Nanobody variants against a gammaproteobacterial sulfate transporter

The nanobody covers a helical surface of a sulfate transporter from Gammaproteobacteria, where hydrophobic side chains lie beside polar and charged ones. All structures and binding outcomes here are computer predictions, not measurements.

Target sequence: MGETGDATAAVSGELDAETAPRRLRDSEHWFDRGAETVIDLSGVTRVDSAGVALLLAWVRDARAAGASLRFVNAPAQMRAIIDFCALNDVIPVGEPLAATQPRG

Starting nanobody: QVQLVESGGALVQPGGSLRLSCAASGFTFSYYIMRWYRQAPGKEREWVAGILISLNLTSYEDSVKGRFTISRDDARNTVYLQMNSLKPEDTAVYYCAKTDYDSSGGRYDYWGQGTQVTVSS

Co-folded model of the target and the binder:
Amino acid sequence: MGETGDATAAVSGELDAETAPRRLRDSEHWFDRGAETVIDLSGVTRVDSAGVALLLAWVRDARAAGASLRFVNAPAQMRAIIDFCALNDVIPVGEPLAATQPRG
Amino acid sequence: QVQLVESGGALVQPGGSLRLSCAASGFTFSYYIMRWYRQAPGKEREWVAGILISLNLTSYEDSVKGRFTISRDDARNTVYLQMNSLKPEDTAVYYCAKTDYDSSGGRYDYWGQGTQVTVSS
């Protein structure tokens, strides 16, 4: 019983403008009122800014449905892009969001 | 171990220009962010500019847009901050920071020692 075994769905391959329409269609049943949706991102091999916009669309859809949403196993590339875009507080990527206060 | 060394800080007149350098040594990942921060006396450290190396994306705090440019030289493992049209309110210690991400979700932050920029007539 691991996190990937408990996920509502998994996403694999490229997360970009070309794949986003299919992924939105495939996600129509993901979000149920009062439930948590857990999306496993471990299979994502490439992500760009359009892919981050898709993550935001899923957050919007979950909110509209009254569902909660969590992404798990986001790869390093994705975490870097989310951080760079200052979206850590908006896109719920598994680990607790640590304060990014400067050190030193 | 990653080390960051800033240089290029100086005293300049308003309207002048400076280029700051941040030389990185040690281990380098493909997915990392380089940022510049600044801290004026008695104030909190504030973000100035950043570059996401893997996608070569840059971003800037509003008060420096059009005046400051962040860039990189991968051969020298160095990031620059070109500062033009300097104003007295740009006076601060400027810090370079690096954020690395490993494949297991770890996040690591590294800071340089800072370099003083003073804009005064």
């Amino acid at each position: 019983m691991g996190e990937t075994g408990d996920a509502t769905a998994a996403v694999s391959g490229e997360l970009d403008a070309e794949t986003a329409p299919r992924r939105l269609r495939d996600s129509e049943h993901w979000f149920d009122r009062g439930a948590e949706t857990v999306i496993d991102l471990s299979g994502v091999t490439r992500v760009d800014s359009a892919g981050v916009a898709l993550l935001l669309a899923w957050v919007r859809d979950a909110r509209a449905a009254g569902a909660s949403l969590r992404f798990v196993n986001a790869p390093a590339q994705m975490r870097a892009i989310i951080d760079f875009c200052a979206l850590n507080d908006v896109i719920p990527v598994g680990e607790p969001l640590a304060a990014t206060q400067p050190r030193g | 171990q990653v080390q960051l060394v800033e240089s290029g800080g100086a005293l300049v007149q308003p309207g002048g220009s400076l280029r700051l350098s941040c030389a990185a040594s040690g281990f380098t990942f493909s997915y990392y962010i380089m940022r510049w921060y600044r801290q004026a006396p008695g104030k909190e450290r504030e973000w100035v500019a950043g570059i996401l190396i893997s996608l070569n994306l840059t971003s800037y705090e509003d008060s420096v847009k059009g005046r400051f440019t962040i860039s990189r030289d991968d051969a020298r493992n160095t990031v620059y901050l070109q500062m033009n049209s300097l104003k007295p309110e740009d006076t601060a210690v400027y810090y370079c920071a690096k954020t690395d991400y490993d494949s297991s979700g770890g996040r690591y932050d590294y800071w340089g020692q800072g370099t003083q920029v003073t804009v005064s007539s």

Numbering is sequential along each chain and follows no antibody scheme. Every edit is in the binder, and each mutant is compared with the baseline, the best design so far.

Mutant 1. The edits are isoleucine 51 to threonine, leucine 57 to valine and arginine 107 to phenylalanine. In CDR2, Ile51 grazes target Phe84 and Leu57 rests against it, while Arg107 in CDR3 forms a salt bridge with target Asp83. The combination greatly weakens predicted binding. No reliable complex emerges, and the lost charge pair is a plausible cause.

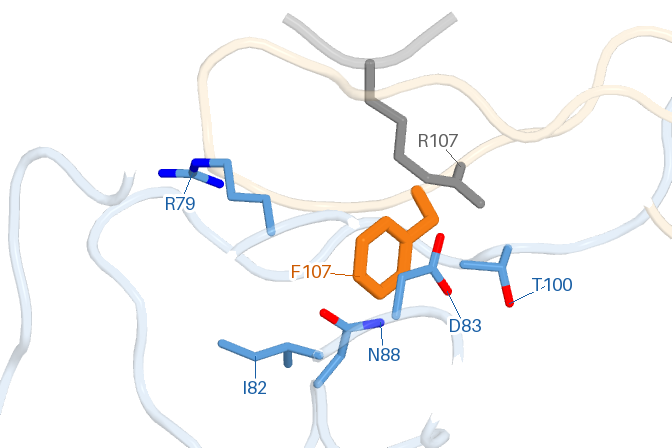
Arginine 107 to phenylalanine, overlaid on the baseline pose, with the old side chain gray, the new one orange and target residues, including Asp83, blue. Each close-up shows one of several predicted models, with close polar atoms joined by dashes; the text goes by what most predictions agree on, which may be fewer bonds.

Mutant 2. Leucine 52 to phenylalanine comes with tyrosine 101 to glutamine. Leu52 (CDR2) sits against target Ala80, Ile81 and Phe84. Tyr101 (CDR3) covers target Ala76, Arg79, Ala80 and Asp83, hydrogen bonding to the last. Swap these in and the nanobody ends up a far weaker predicted binder. Its placement is uncertain, perhaps because phenylalanine crowds the helix or glutamine cannot replace a broad ring.

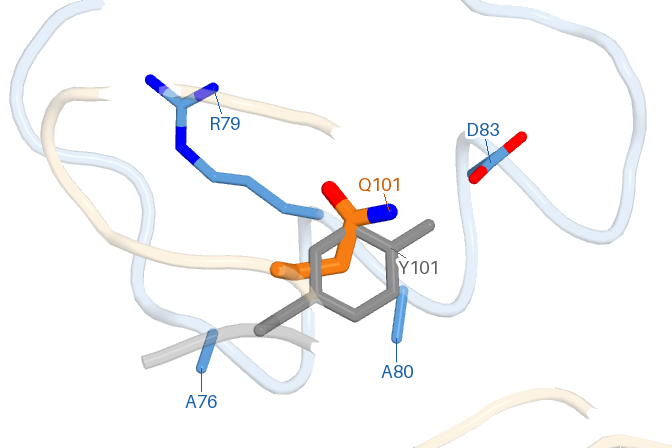
Tyrosine 101 to glutamine, overlaid on the baseline pose beside target Arg79 and Asp83.

Mutant 3. Serine 30 to lysine (CDR1) and serine 103 to aspartate (CDR3) replace residues without lasting target contact. Per the model, they probably boost affinity, and both enter the baseline. Lys30 stays free, while Asp103 brushes target Ala76 and Arg79, where opposite charges may help.

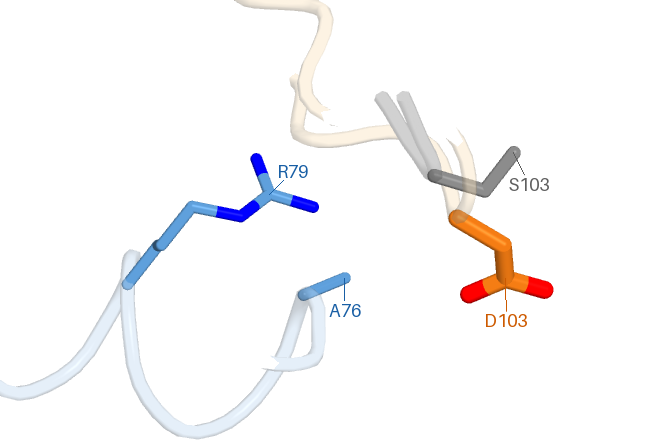
Serine 103 to aspartate, near target Ala76 and Arg79.

Mutant 4. This combines leucine 52 to isoleucine, leucine 55 to threonine and aspartate 102 to valine. Both CDR2 leucines touch target Ile81, and Asp102 has a backbone hydrogen bond to target Arg79. With these edits, the modelled binder may well bind less avidly. Ile52 and Val102 preserve their contacts and binder Ile33 gains target Ala80, but Thr55 leaves Ile81, which may be the main cost.

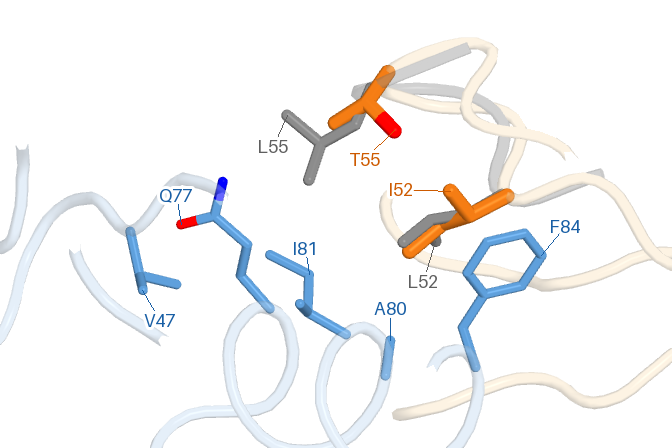
Leucine 52 to isoleucine and leucine 55 to threonine, around target Ile81.

Mutant 5. The edits are leucine 52 to valine, threonine 99 to lysine and aspartate 102 to tyrosine. The old residues respectively cover the target's hydrophobic patch, skim its Asp83 and bond to its Arg79. Taken together, the edits appear to strongly disfavor predicted binding. No dependable structure shows why, though valine may underfill the patch.

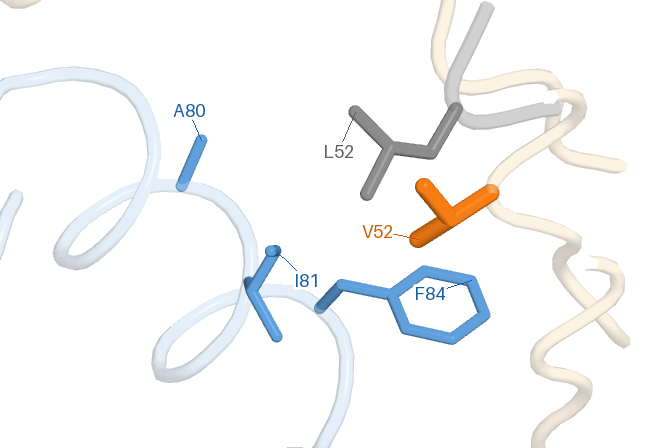
Leucine 52 to valine, with target Ala80, Ile81 and Phe84.

Mutant 6. Tyrosine 31 to phenylalanine accompanies threonine 58 to isoleucine and aspartate 103 to arginine. Tyr31 (CDR1) lies on target Ala76 and Gln77, Thr58 grazes target Phe84, and Asp103 brushes target Arg79. Set against the baseline, the variant's computed binding is far inferior. It has no settled pose, possibly because the new arginine repels Arg79.

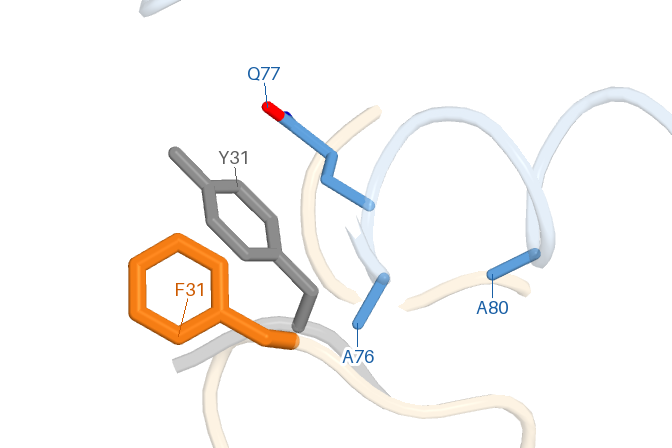
Tyrosine 31 to phenylalanine, with target Ala76 and Gln77.

Mutant 7. The edits are phenylalanine 29 to tyrosine, serine 54 to aspartate and glycine 106 to serine, one per CDR. Only Gly106 reaches the target, lightly, at Arg79. The set improves predicted binding and is carried forward. In a shifted pose, Tyr29 packs and hydrogen bonds with target Arg103, Asp54 forms a salt bridge with target Arg46, and Ser106 skims target Pro96 and Ala99. These gains presumably outweigh the lost backbone bond from binder Asp102.

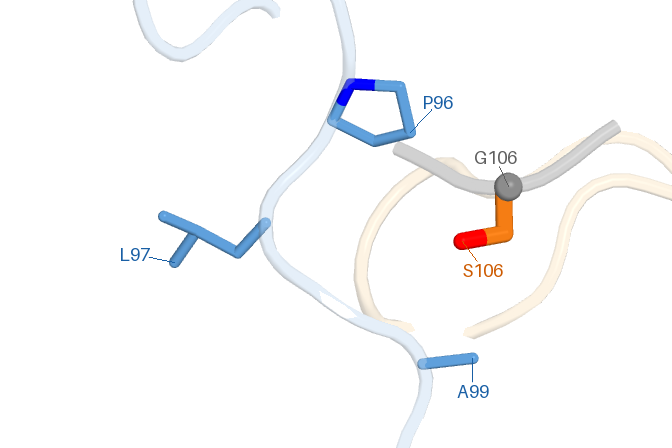
Glycine 106 to serine near target Pro96 and Ala99, with the old binder overlaid on the new pose.

Mutant 8. This combines isoleucine 33 to valine, leucine 55 to isoleucine and serine 106 to glycine. Ile33 (CDR1) spans target Asp83 and Phe84, Leu55 meets target Ile81, and Ser106 skims target Pro96. Swap these in and the nanobody ends up a weaker predicted binder. The pose moves, Val33 loses Asp83, Ile55 only grazes Ile81, and the salt bridge from binder Arg35 to Asp83 breaks. New hydrogen bonds to target Gln77 and Arg79 apparently do not compensate.

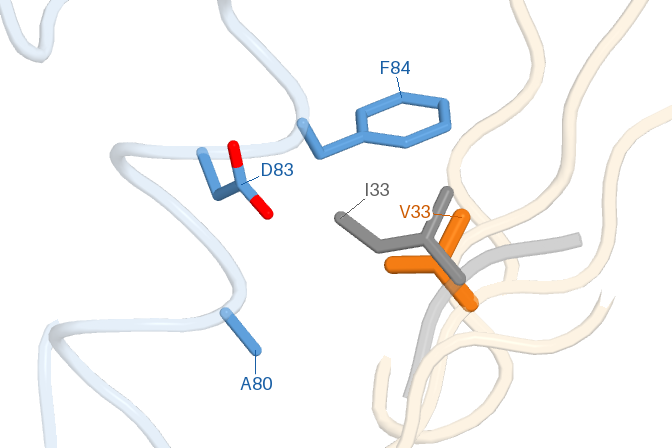
Isoleucine 33 to valine, with target Asp83 and Phe84.

Mutant 9. Phenylalanine 27 to tyrosine, tyrosine 31 to methionine and leucine 55 to glycine alter contacts with target Arg103, Ala76 and Ile81, respectively. Per the model, they probably lower affinity sharply. Met31 lies on target Gln77 and Ala80, Tyr27 and Gly55 disengage, and binder Asp54 loses its salt bridge. Reduced packing is a likely cause.

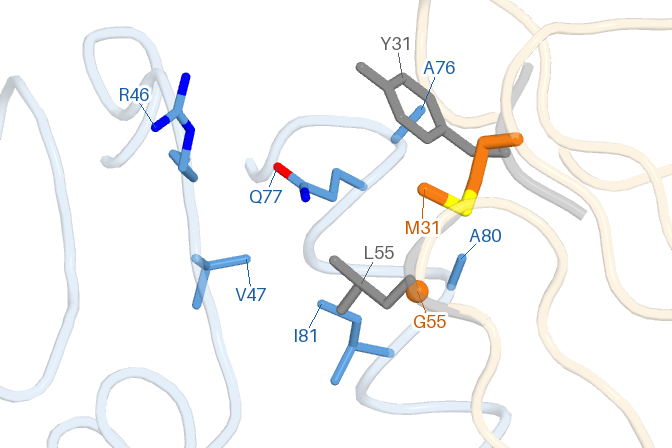
Tyrosine 31 to methionine and leucine 55 to glycine, near target Gln77 and Ile81.

Mutant 10. Isoleucine 33 to glutamine and threonine 58 to phenylalanine replace a firm and a faint contact with target Phe84. With both, the modelled binder may well bind far less avidly. Those contacts survive a shift in pose, but Gln33 misses target Asp83, and binder Arg35 and Asp54 lose their salt bridges. Glutamine may seat the helix poorly.

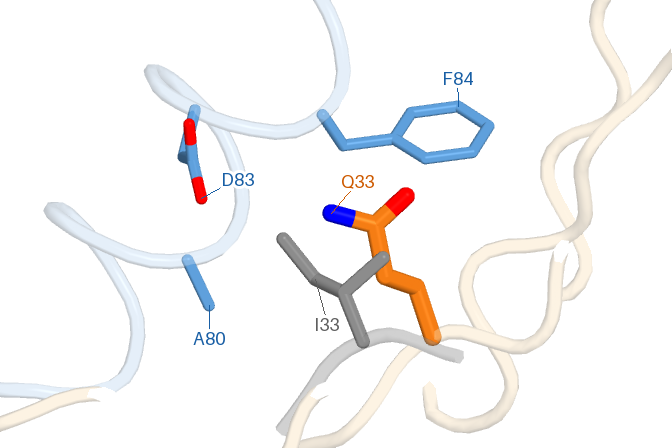
Isoleucine 33 to glutamine, with target Asp83 and Phe84.

Mutant 11. The edits are glycine 50 to methionine, glycine 105 to tryptophan and tyrosine 108 to aspartate. Gly50 grazes target Phe84, Gly105 skims the area around target Arg79, and Tyr108 has no stable partner. Together they appear to disfavor predicted binding. Met50 reaches target Phe84 and Leu87, and Trp105 covers target Asn73, Ala74 and Arg79. However, the binder shifts and its Arg35 salt bridge breaks, suggesting that added bulk displaces a more valuable contact.

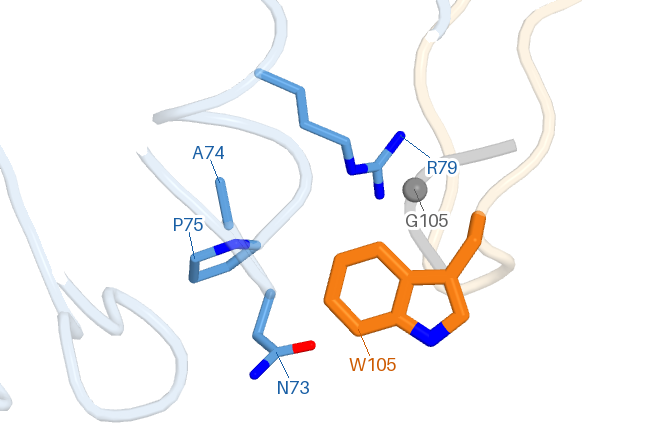
Glycine 105 to tryptophan near target Asn73 and Arg79, with the old binder overlaid on the new pose.

Mutant 12. Leucine 52 to phenylalanine, tyrosine 101 to tryptophan and arginine 107 to tyrosine change a contact with the hydrophobic patch and two partners of target Asp83. Against the baseline, computed binding is far inferior. No credible complex forms, plausibly because Asp83 loses polar partners.

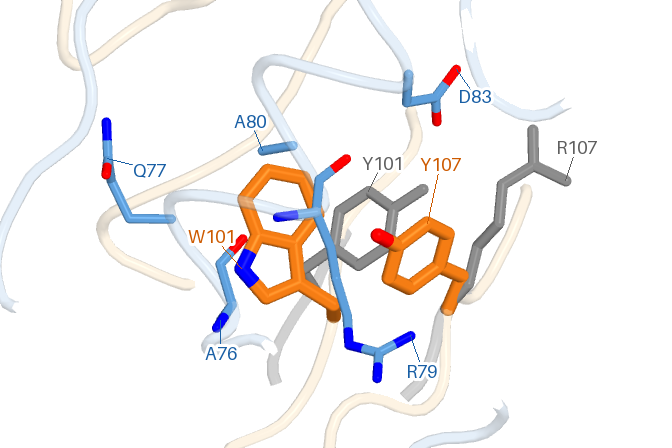
Tyrosine 101 to tryptophan and arginine 107 to tyrosine, overlaid on the baseline pose around target Asp83.

Mutant 13. This combines arginine 35 to tryptophan, aspartate 102 to glutamate and tyrosine 108 to leucine. Arg35 (CDR1) holds both the backbone and carboxylate of target Asp83, Asp102 grazes target Ala76, and Tyr108 is free. The edits weaken predicted binding. In the shifted pose, Trp35 lies on target Phe84 and binder Ile33 leaves Asp83. Backbone bonds from binder Glu102 and Gly105 to target Arg79 seem unable to replace the charge pair.

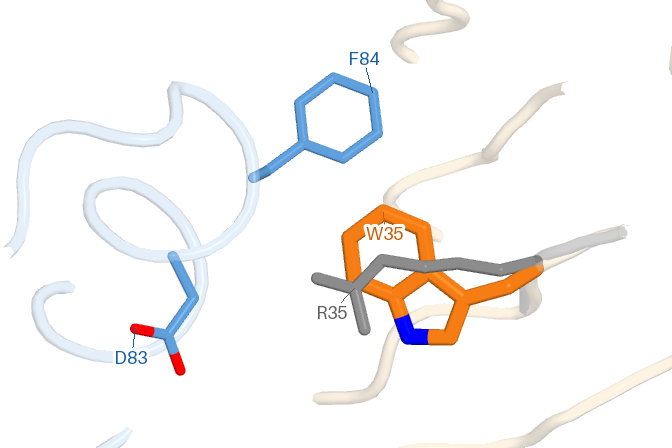
Arginine 35 to tryptophan near target Asp83 and Phe84, with the old binder overlaid on the new pose.

Mutant 14. The edits are phenylalanine 27 to glutamine, isoleucine 33 to aspartate and tyrosine 108 to aspartate. Phe27 rests on target Arg103, and Ile33 on target Asp83 and Phe84. Swap these in and the nanobody ends up a much weaker predicted binder. The pose shifts, Gln27 disengages, Asp33 keeps only Phe84, and binder Arg35 and Asp54 lose their salt bridges. Repulsion between Asp33 and Asp83 may contribute.

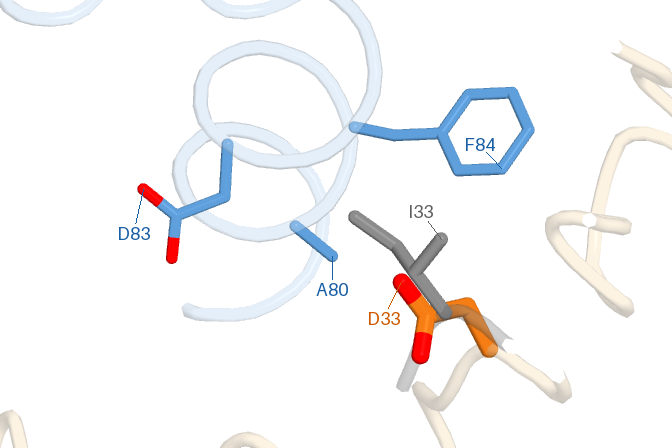
Isoleucine 33 to aspartate, with target Asp83 and Phe84.

Mutant 15. Leucine 55 to glycine and serine 106 to arginine change the packing against target Ile81 and a light touch on target Pro96 and Ala99. Per the model, they probably lower affinity. Arg106 merely grazes Pro96, which likely cannot offset Gly55 leaving Ile81 and binder Asp54 losing its salt bridge.

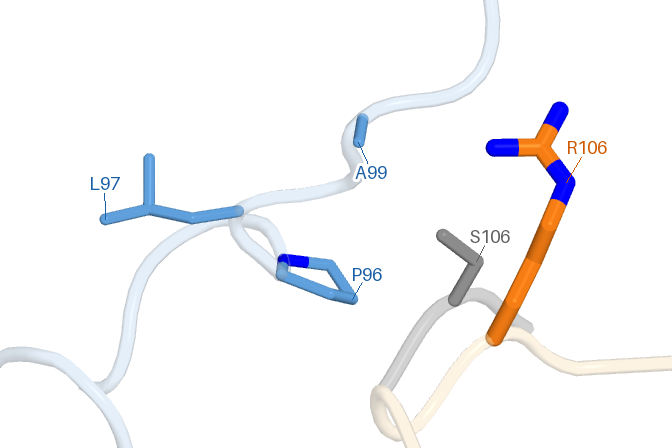
Serine 106 to arginine, with target Pro96 and Ala99.

Mutant 16. This combines tyrosine 101 to tryptophan, serine 104 to phenylalanine and tyrosine 108 to tryptophan, all in CDR3. Tyr101 bonds to target Asp83, Ser104 skims target Leu97 and its neighbors, and Tyr108 is free. With these edits, the modelled binder may well bind less avidly. Phe104 gains packing and a backbone bond at Leu97, and Trp108 reaches target Pro102. Trp101 keeps the helix packing but lacks the Asp83 hydrogen bond, which may matter more.

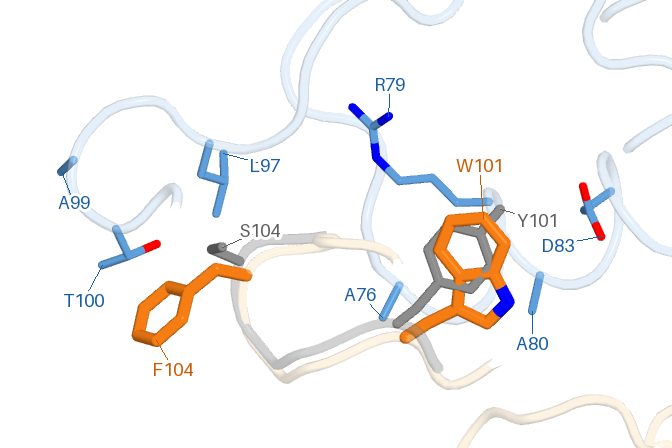
Tyrosine 101 to tryptophan and serine 104 to phenylalanine, with target Asp83 and Leu97.

Mutant 17. Phenylalanine 27 to isoleucine, aspartate 54 to serine and leucine 55 to glutamate alter contacts with target Arg103, Arg46 and Ile81, respectively. Together they appear to favor predicted binding, and all enter the baseline. The pose shifts and Ile27 and Ser54 disengage, but Glu55 keeps Ile81 and hydrogen bonds to target Gln77. Its carbon stem and polar tip may suit this mixed surface, although no mutant isolates it.

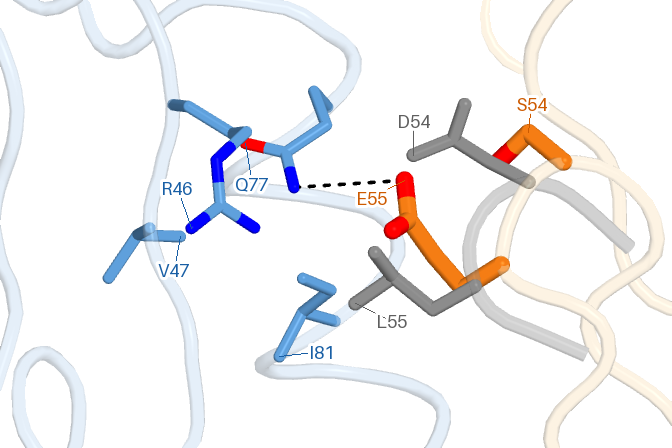
Leucine 55 to glutamate and aspartate 54 to serine, with target Arg46, Gln77 and Ile81.

Mutant 18. The edits are tyrosine 31 to phenylalanine, tyrosine 101 to threonine and glycine 105 to aspartate. Both tyrosines lie on the target helix, which Gly105 brushes. Set against the baseline, computed binding is far inferior. The binder cannot be placed reliably, perhaps because threonine is too short to span target Ala76 to Asp83.

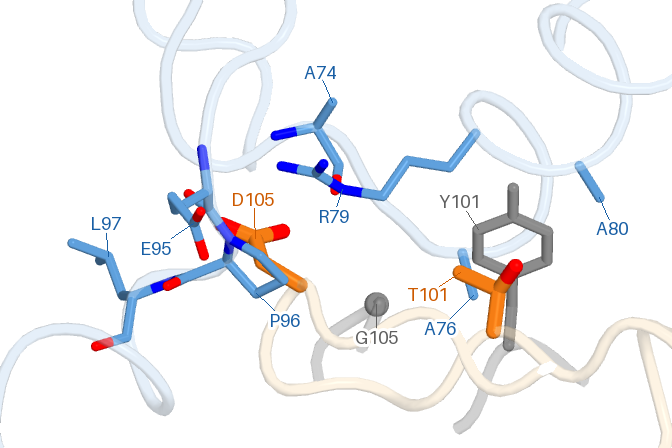
Tyrosine 101 to threonine and glycine 105 to aspartate, overlaid on the baseline pose near target Ala76 and Arg79.

Mutant 19. Isoleucine 33 to valine, glycine 50 to aspartate and leucine 57 to asparagine all replace neighbors of target Phe84. They greatly weaken predicted binding. No trustworthy pose results, and polar groups beside that hydrophobic ring are a plausible reason.

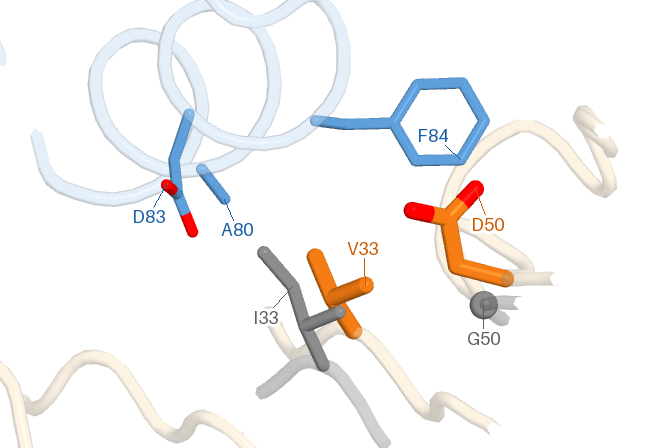
Isoleucine 33 to valine and glycine 50 to aspartate, with target Asp83 and Phe84.

The best design is mutant 17, which also carries the edits of mutants 3 and 7, except that position 54 returns to serine. Its interface is confidently modelled, and its predicted binding is far better than the start's.

Final nanobody: QVQLVESGGALVQPGGSLRLSCAASGITYKYYIMRWYRQAPGKEREWVAGILISENLTSYEDSVKGRFTISRDDARNTVYLQMNSLKPEDTAVYYCAKTDYDDSGSRYDYWGQGTQVTVSS

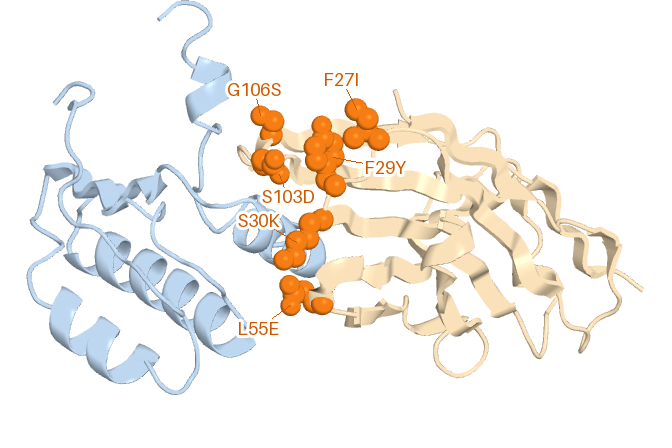
The final complex, with the target pale blue, the binder pale orange and side chains that differ from the start as orange spheres.

The predictions favor a binder built around target Asp83 and the adjoining Ala80, Ile81 and Phe84, though grouped edits leave each position's role an inference. Asp83 wants salt bridges from binder Arg35 and Arg107 and a hydrogen bond from Tyr101. The hydrophobic patch suits the binder's aliphatic Ile33, Leu52 and Leu57, with small Ser59 alongside. Binder Tyr31 covers target Ala76 and Gln77, and position 55 needs enough length to pack against Ile81, perhaps with a polar tip for Gln77. The predictions argue against shortening these side chains, putting acidic groups beside Asp83 or Phe84, and trading the polar contacts with Asp83 for aromatic bulk.